# Reading a nanobody interface on AP-4-A phosphorylase

The target is AP-4-A phosphorylase from Candidatus Cloacimonadota, possibly a single domain of it. The site combines a stretch of helix, loop and strand near the N terminus with a later helix and a few neighbouring residues.

Target sequence: MKCIFCYISAEKYLAENQYFFVIQDIHPITKGHSLIISKRHTTDFFSLQPEEMIALLDISKIMRNLLDEELHPEAYNLLMNCGSAAHQSIFHFHLHFIPRYHKDGLSLRAINAKLRSISF

Starting nanobody, 120 residues: QVQLVESGGGLVQPGGSLRLSCAASGFTFSTAAMTWVRQAPGKGPEWIAVIFGDGRIIRTDSTKGRFTISRDNAKNTLYLQMTSLKPEDTALYYCAKRGVTGYGGGNGYRGPGTQVTVSS

Modelled complex:
Amino acid sequence: MKCIFCYISAEKYLAENQYFFVIQDIHPITKGHSLIISKRHTTDFFSLQPEEMIALLDISKIMRNLLDEELHPEAYNLLMNCGSAAHQSIFHFHLHFIPRYHKDGLSLRAINAKLRSISF
Amino acid sequence: QVQLVESGGGLVQPGGSLRLSCAASGFTFSTAAMTWVRQAPGKGPEWIAVIFGDGRIIRTDSTKGRFTISRDNAKNTLYLQMTSLKPEDTALYYCAKRGVTGYGGGNGYRGPGTQVTVSS
């Protein structure tokens, strides 16, 4: 099967930098739930190179600023599944950027359950 | 409130040039991803290019390098420099700000557009 994250059109990008791009999750858990995805086809967090780690921090700050301005969340969950035992279903680095809102009613357990049930 | 107002369109002969402008207000322009989109008569919208807050550009291959997107953050203005214009470039051109919660080909917020007509 072709990797779906390798063929995402730039017209869908919410943000990008040298090593990453961001899209809206097609099954958002909360309003503004986004995916930070590596441009390089690599498996998970542990396969990122040092320059990619710097770029990941940079684009994460950009996304926080964009979400803060438009949606005013109170907090964020940043989640990654690394390996099939952790329920990684797509073996191309992606980070779930999940905005949180006052009394949105979601425990971390509930978020993890929703991530396991989401198919791309 | 986000407001975008395009200008610079008009009638031009094949081979000619135009520079479109988009005046922006109501949001933090310098951090926003901004796009140009065109819609020809009887066709769906066509994404042309996106410029991100840091100045990085991604553009469609369909214009074959004839169009250049740029931004002036001090003037809150987005530009599209068009050269070597062809009759198939005839369309309504509009700028858009990327939203963080859109589905499909939506760009969040757009202006009313400026008409470009390329004809002998």

Every structure and outcome here is computed, and none is measured. Numbering runs sequentially along each chain, not by an antibody scheme. Each step makes a replacement in the current lead, the best nanobody so far, and is judged against it.

## The binder's CDR2 and CDR3 loops

Problem 1. The starting design has no reliable placement on the target, so we cannot say what its residues touch. Is Phe52His, in CDR2, predicted to bind worse?

Solution. Yes, worse. The ring becomes smaller and more polar, but the placement stays uncertain, so no contact explains the loss.

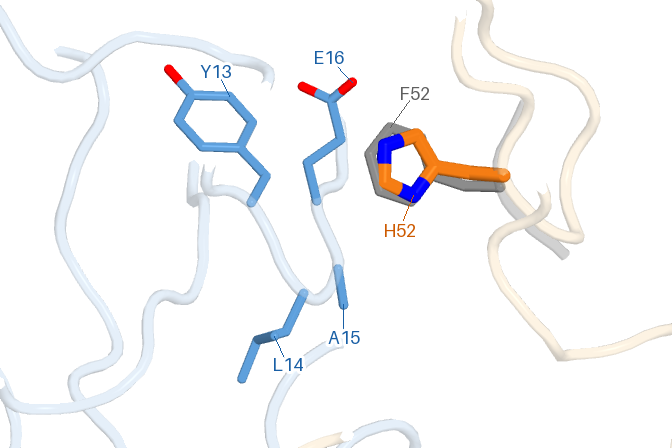
Phe52His, with the old side chain gray, the new one orange, and target Tyr13, Leu14, Ala15 and Glu16 blue. Each close-up shows one of several predicted models, with close polar atoms joined by dashes; only those that persist from model to model count as bonds in the text.

Problem 2. Arg98Glu reverses a charge in CDR3. Up, down or flat: where does predicted binding go?

Solution. Down. There is still no trustworthy pose, so we can only suspect that negative charge is unwelcome here.

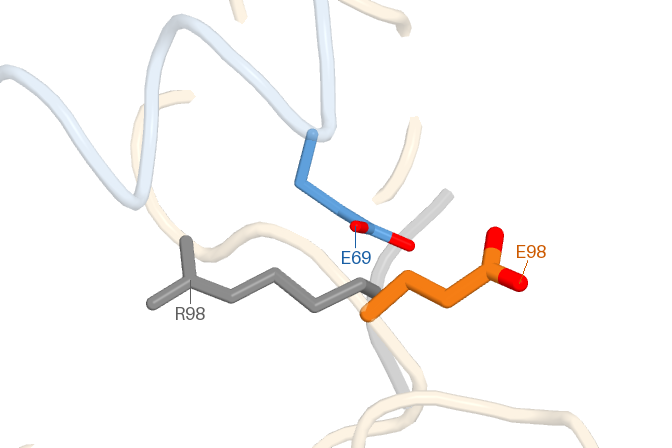
Arg98Glu near target Glu69, with the old binder laid onto the new pose.

Problem 3. Arg56Ser trades a long, positive CDR2 side chain for a short, neutral one. Would ordering it be expected to give us a better binder?

Solution. No, a worse one is predicted. The charge or the reach may matter, but the unsettled model cannot tell us which.

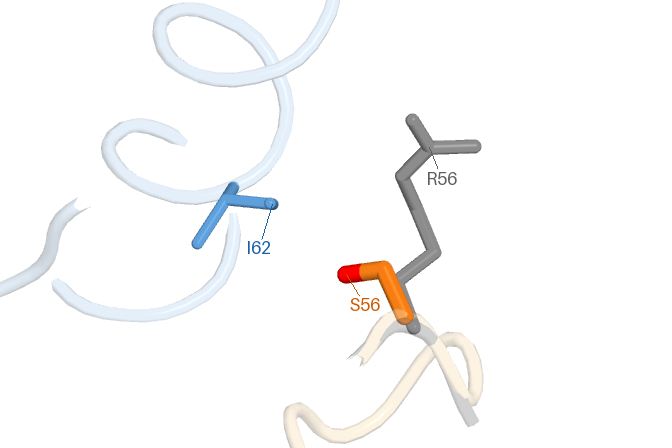
Arg56Ser near target Ile62, with the old binder overlaid on the new pose.

Problem 4. Gly99Arg adds a positive side chain to CDR3. Is it expected to keep, gain or lose binding?

Solution. Likely to keep it. The arginine only grazes target Glu11, apparently too lightly to matter, and we retain glycine.

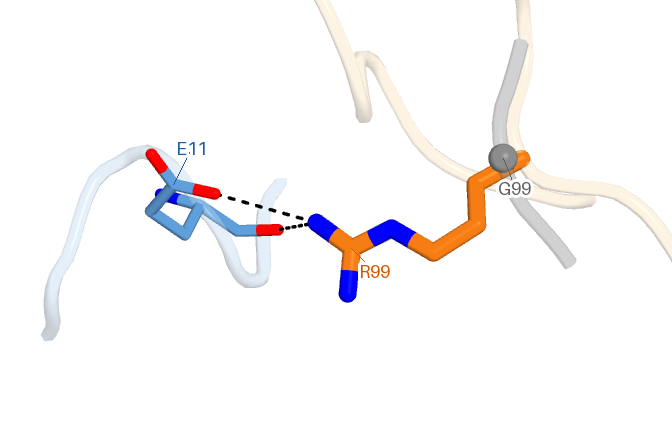
Gly99Arg near target Glu11, with the old binder overlaid on the new pose.

Problem 5. How would you rate Gly102His, which puts a ring on a flexible CDR3 position?

Solution. Harmful, by prediction. With no dependable pose, the cause remains open.

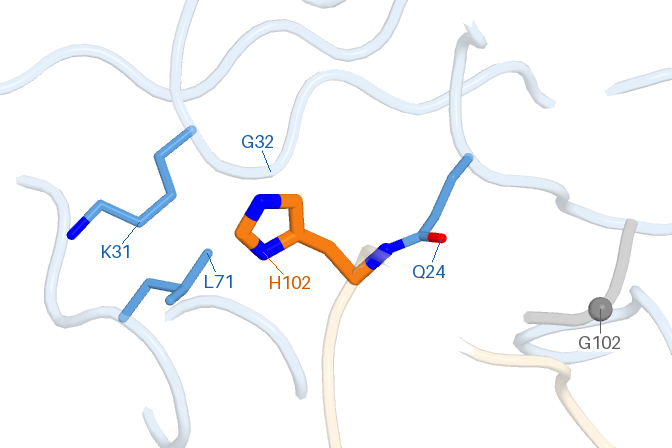
Gly102His, overlaid in the new pose, with target Gln24, Lys31, Gly32 and Leu71.

Problem 6. Phe52Leu keeps this CDR2 position hydrophobic but removes its ring. How does that look for binding?

Solution. Poor: predicted binding deteriorates. Again there are no reliable contacts to read, and the starting design remains the current lead.

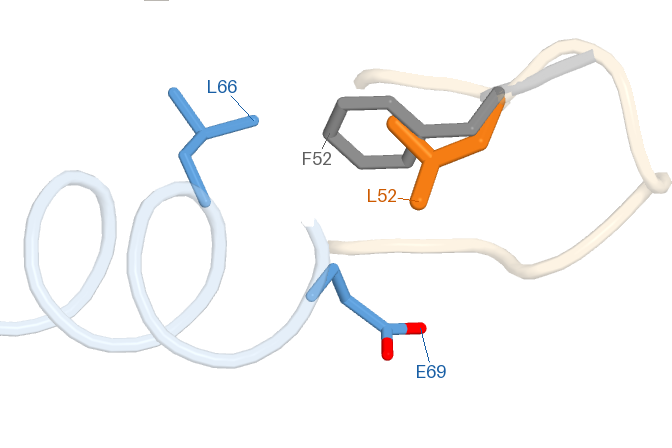
Phe52Leu, overlaid in the new pose, with target Leu66 and Glu69.

## Binder positions 98 and 54

Problem 7. Arg98Lys keeps the charge of a CDR3 arginine whose partners we cannot assign. Is it predicted to bind worse?

Solution. No, better, and it becomes the current lead. Lys98 hydrogen-bonds to the backbone of target Glu11 and Tyr13. Its compact ammonium group probably fits among the carbonyl oxygens better than arginine's broad tip, while glutamate could not donate such bonds at all.

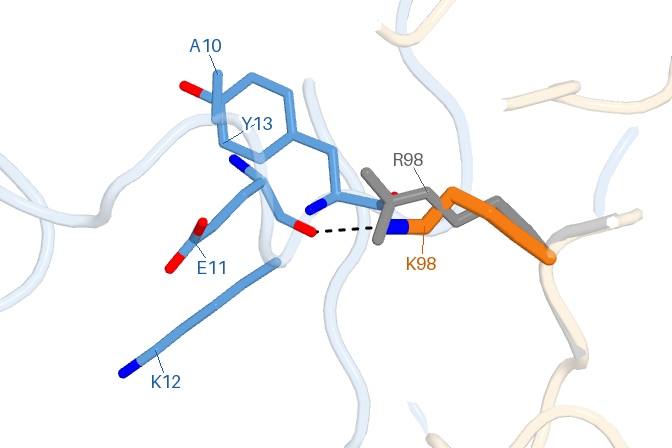
Arg98Lys beside target Ala10, Glu11, Lys12 and Tyr13.

Problem 8. In CDR2, Asp54 lies close to target Glu16, another negative residue. Does Asp54Ser send predicted binding up, down or nowhere?

Solution. Up, so we carry it forward. Ser54 rests against Glu16 and hydrogen-bonds to it. The likely benefit is twofold: a repulsion disappears, and a hydroxyl gives the carboxylate a partner.

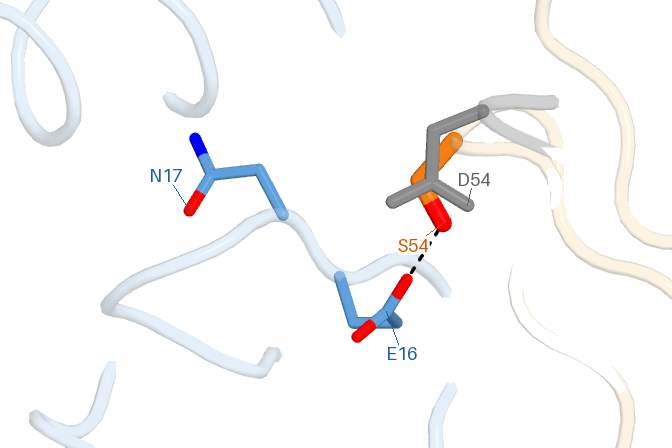
Asp54Ser beside target Glu16 and Asn17.

Problem 9. Binder Lys98 holds the backbone of target Glu11 and Tyr13. Should we expect a better binder if we order Lys98Tyr?

Solution. No, the prediction is far worse, and lysine stays. The nanobody takes a different pose, with Tyr98 against target Ala15, Ile62 and Leu66 and hydrogen-bonded to the Glu16 backbone. These new contacts apparently cannot make up for the lysine's anchoring.

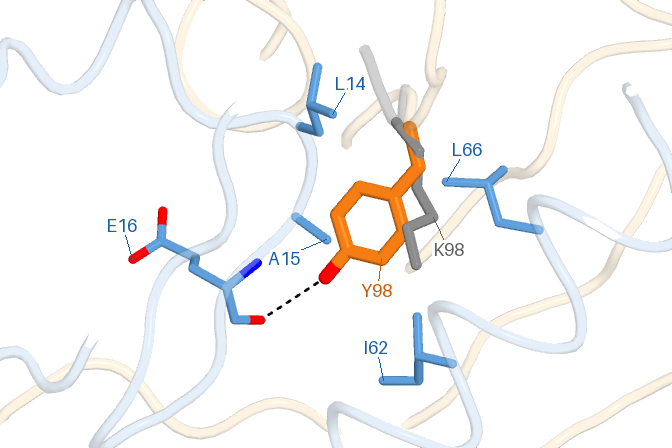
Lys98Tyr, overlaid in the new pose, with target Leu14, Ala15, Glu16, Ile62 and Leu66.

## Target Gln24 and the Leu66 helix

Problem 10. The backbone of Gly102 in CDR3 hydrogen-bonds to target Gln24. Is Gly102Ala expected to keep, gain or lose binding?

Solution. Likely to keep it. Ala102 only brushes Gln24, while binder Tyr109 gains a hydrogen bond to target Glu70. The loss and gain may cancel, and the current lead keeps glycine.

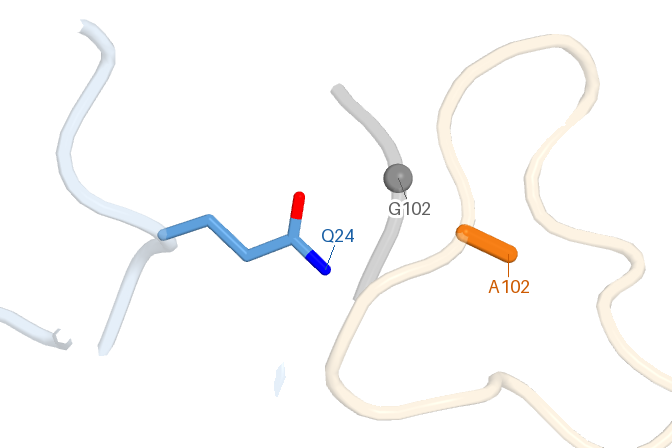
Gly102Ala beside target Gln24.

Problem 11. Thr31 in CDR1 scarcely reaches target Ile62 and Leu66. How would you rate Thr31Asn?

Solution. Strongly beneficial, by prediction, and it joins the current lead. Asn31 settles against both residues and hydrogen-bonds to target Asn65, which also gains a bond from binder Thr28. The longer amide probably reaches a partner that threonine could not, helping to seat CDR1 on the helix.

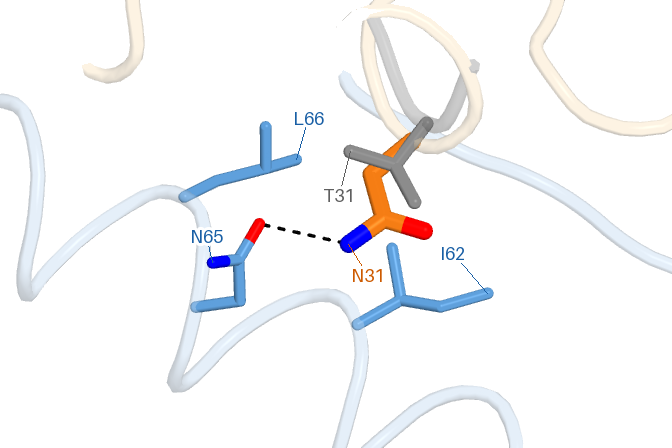
Thr31Asn beside target Ile62, Asn65 and Leu66.

## The binder's aromatic positions 52 and 27

Problem 12. Phe52 in CDR2 now lies against target Tyr13 and Glu16. How does Phe52Gly look for binding?

Solution. Poor: modelled binding weakens. Gly52 hardly meets Glu16, and the pose shifts. Binder Ala33 now contacts target Tyr13 and forms a backbone-to-backbone hydrogen bond with Leu14, and binder Val50 meets target Ala10. However, binder Thr28 and Asn31 lose their bonds to Asn65, and Ser54 loses its bond to Glu16. The ring seems to help position both CDR1 and CDR2, and we keep it.

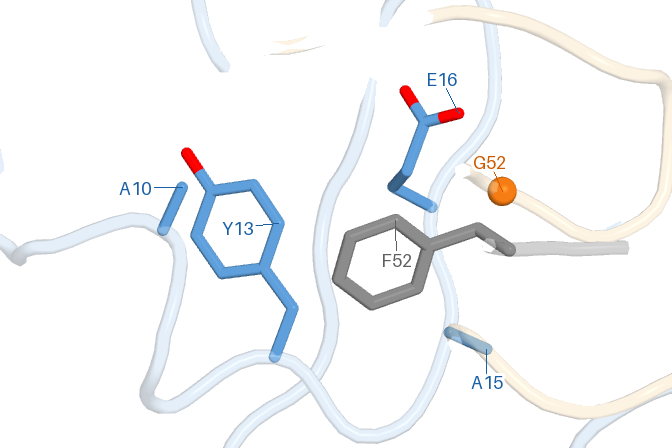
Phe52Gly beside target Ala10, Tyr13, Ala15 and Glu16.

Problem 13. Phe27 in CDR1 makes glancing contact with target Glu69. Is Phe27Tyr predicted to bind worse?

Solution. No, about equally. Tyr27 touches Glu69 just as lightly, so its hydroxyl seems to add nothing. The current lead is unchanged.

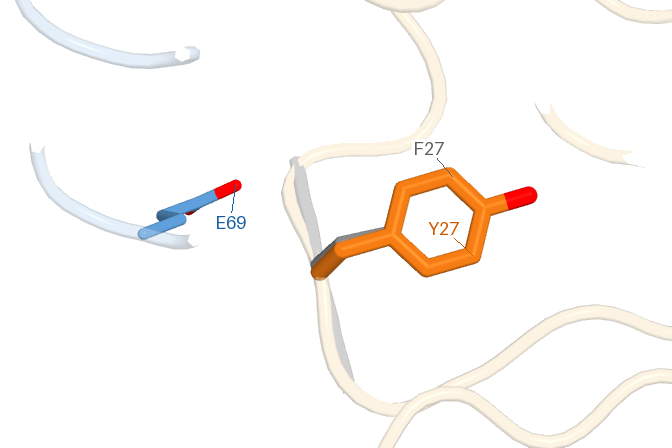
Phe27Tyr beside target Glu69.

Problem 14. Phe52Ile puts a branched hydrocarbon in place of the ring lying on target Tyr13 and Glu16. Is predicted binding up, down or flat?

Solution. Down, so phenylalanine stays. Ile52 contacts the same residues, but binder Lys98 loses its bond to the Tyr13 backbone. Hydrophobicity alone appears insufficient, as the earlier leucine also suggests.

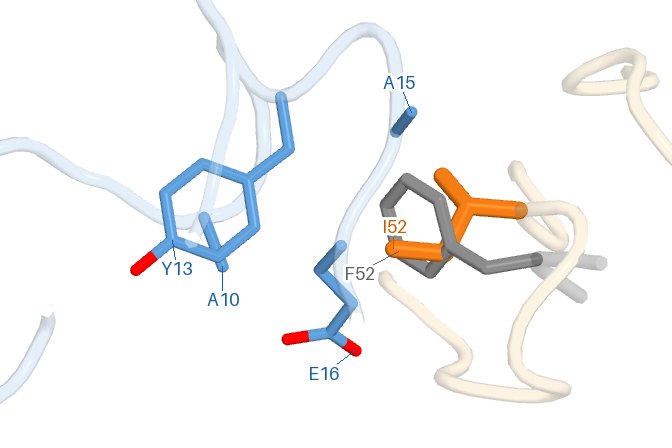
Phe52Ile beside target Ala10, Tyr13, Ala15 and Glu16.

Problem 15. Phe52His, this time made in the current lead, offers target Tyr13 and Glu16 a different flat ring. Would ordering it be expected to give us a better binder?

Solution. No, a worse one is predicted, and we leave it aside. His52 lies against Tyr13, Ala15 and Glu16, so the contacts do not explain the drop. Taken together, the replacements here suggest a preference for a ring that is both large and nonpolar.

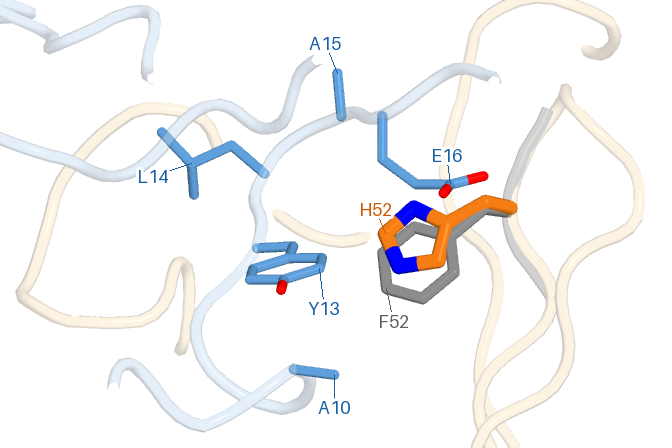
Phe52His beside target Ala10, Tyr13, Leu14, Ala15 and Glu16.

## The target surface from Leu66 to Leu71

Problem 16. Ala32 in CDR1 just skims target Leu66. Is Ala32Ile expected to keep, gain or lose binding?

Solution. Likely to lose a great deal, so alanine stays. Ile32 does pack against Leu66, but binder Asn31 leaves target Ile62, and both Thr28 and Asn31 lose their bonds to target Asn65. The added bulk probably levers its neighbours off the helix.

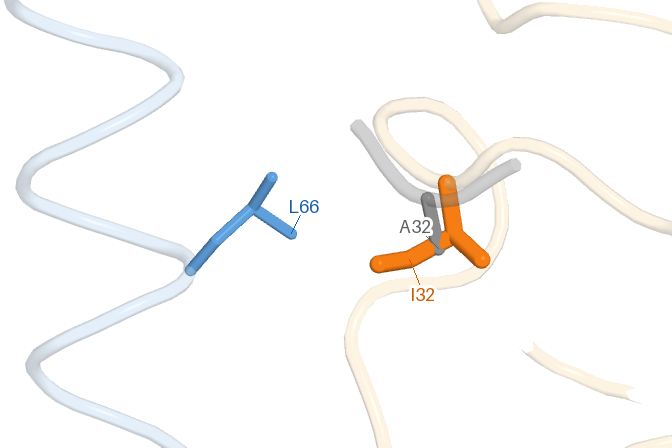
Ala32Ile beside target Leu66.

Problem 17. Val100 in CDR3 nestles among target Leu66, Leu67, Glu70 and Leu71, with a backbone hydrogen bond to Glu70. How would you rate Val100Arg?

Solution. Harmful, by prediction, and valine stays. Arg100 keeps the backbone bond and touches target Lys31, Glu70 and Leu71, but gives up Leu66 and Leu67. Elsewhere in the binder, Lys97 loses its salt bridge with Glu70, Lys98 its bond to the Tyr13 backbone, and Thr101 its contact with Lys31. A long, charged side chain probably suits this leucine patch poorly and disturbs the loop.

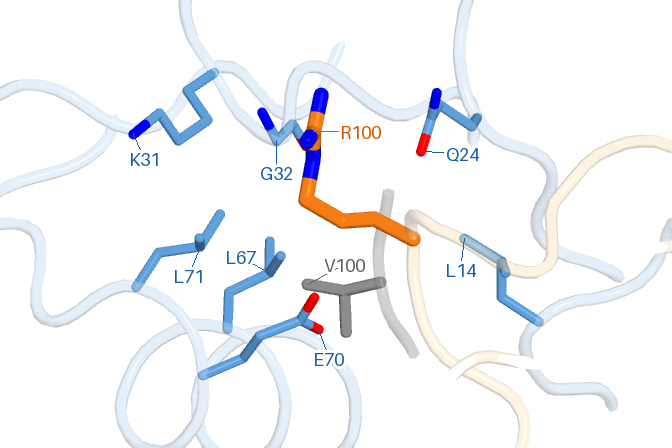
Val100Arg among target Leu14, Gln24, Lys31, Gly32, Leu67, Glu70 and Leu71.

## The whole interface

The best design is Thr31Asn+Asp54Ser+Arg98Lys. It is predicted to bind far better than the start, and its interface is modelled with confidence.

Final sequence: QVQLVESGGGLVQPGGSLRLSCAASGFTFSNAAMTWVRQAPGKGPEWIAVIFGSGRIIRTDSTKGRFTISRDNAKNTLYLQMTSLKPEDTALYYCAKKGVTGYGGGNGYRGPGTQVTVSS

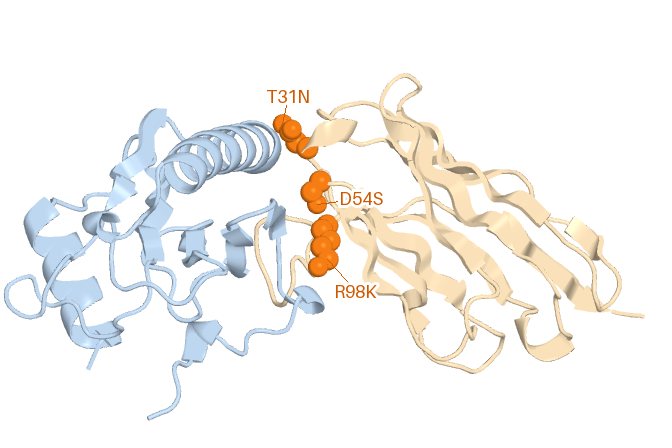
The final complex, with the target pale blue, the binder pale orange, and the side chains of Thr31Asn+Asp54Ser+Arg98Lys as orange spheres.

What, then, does this target want? In CDR3, the predictions favor lysine at 98 to donate hydrogen bonds to the target backbone at Glu11 and Tyr13. They also favor a compact hydrophobic residue at 100 for the leucine patch, with Lys97 pairing with target Glu70 nearby.

In CDR2, they favor phenylalanine at 52 against target Tyr13 and Glu16, and a small, neutral hydrogen-bond donor at 54. Arg56 adds a salt bridge to Glu16, although it also sits near the target's positive Lys39. In CDR1, they favor asparagine at 31 and a small residue at 32, so that Thr28 and Asn31 can both reach target Asn65.

The predictions argue against negative charge at binder positions 54 and 98, tyrosine at 98, bulk at 32, arginine at 100, and smaller or more polar residues at 52. Serine at 56 and histidine at 102 also fare poorly, though both are tried only in the starting design. A new contact is worth little if it costs the hydrogen bonds around it.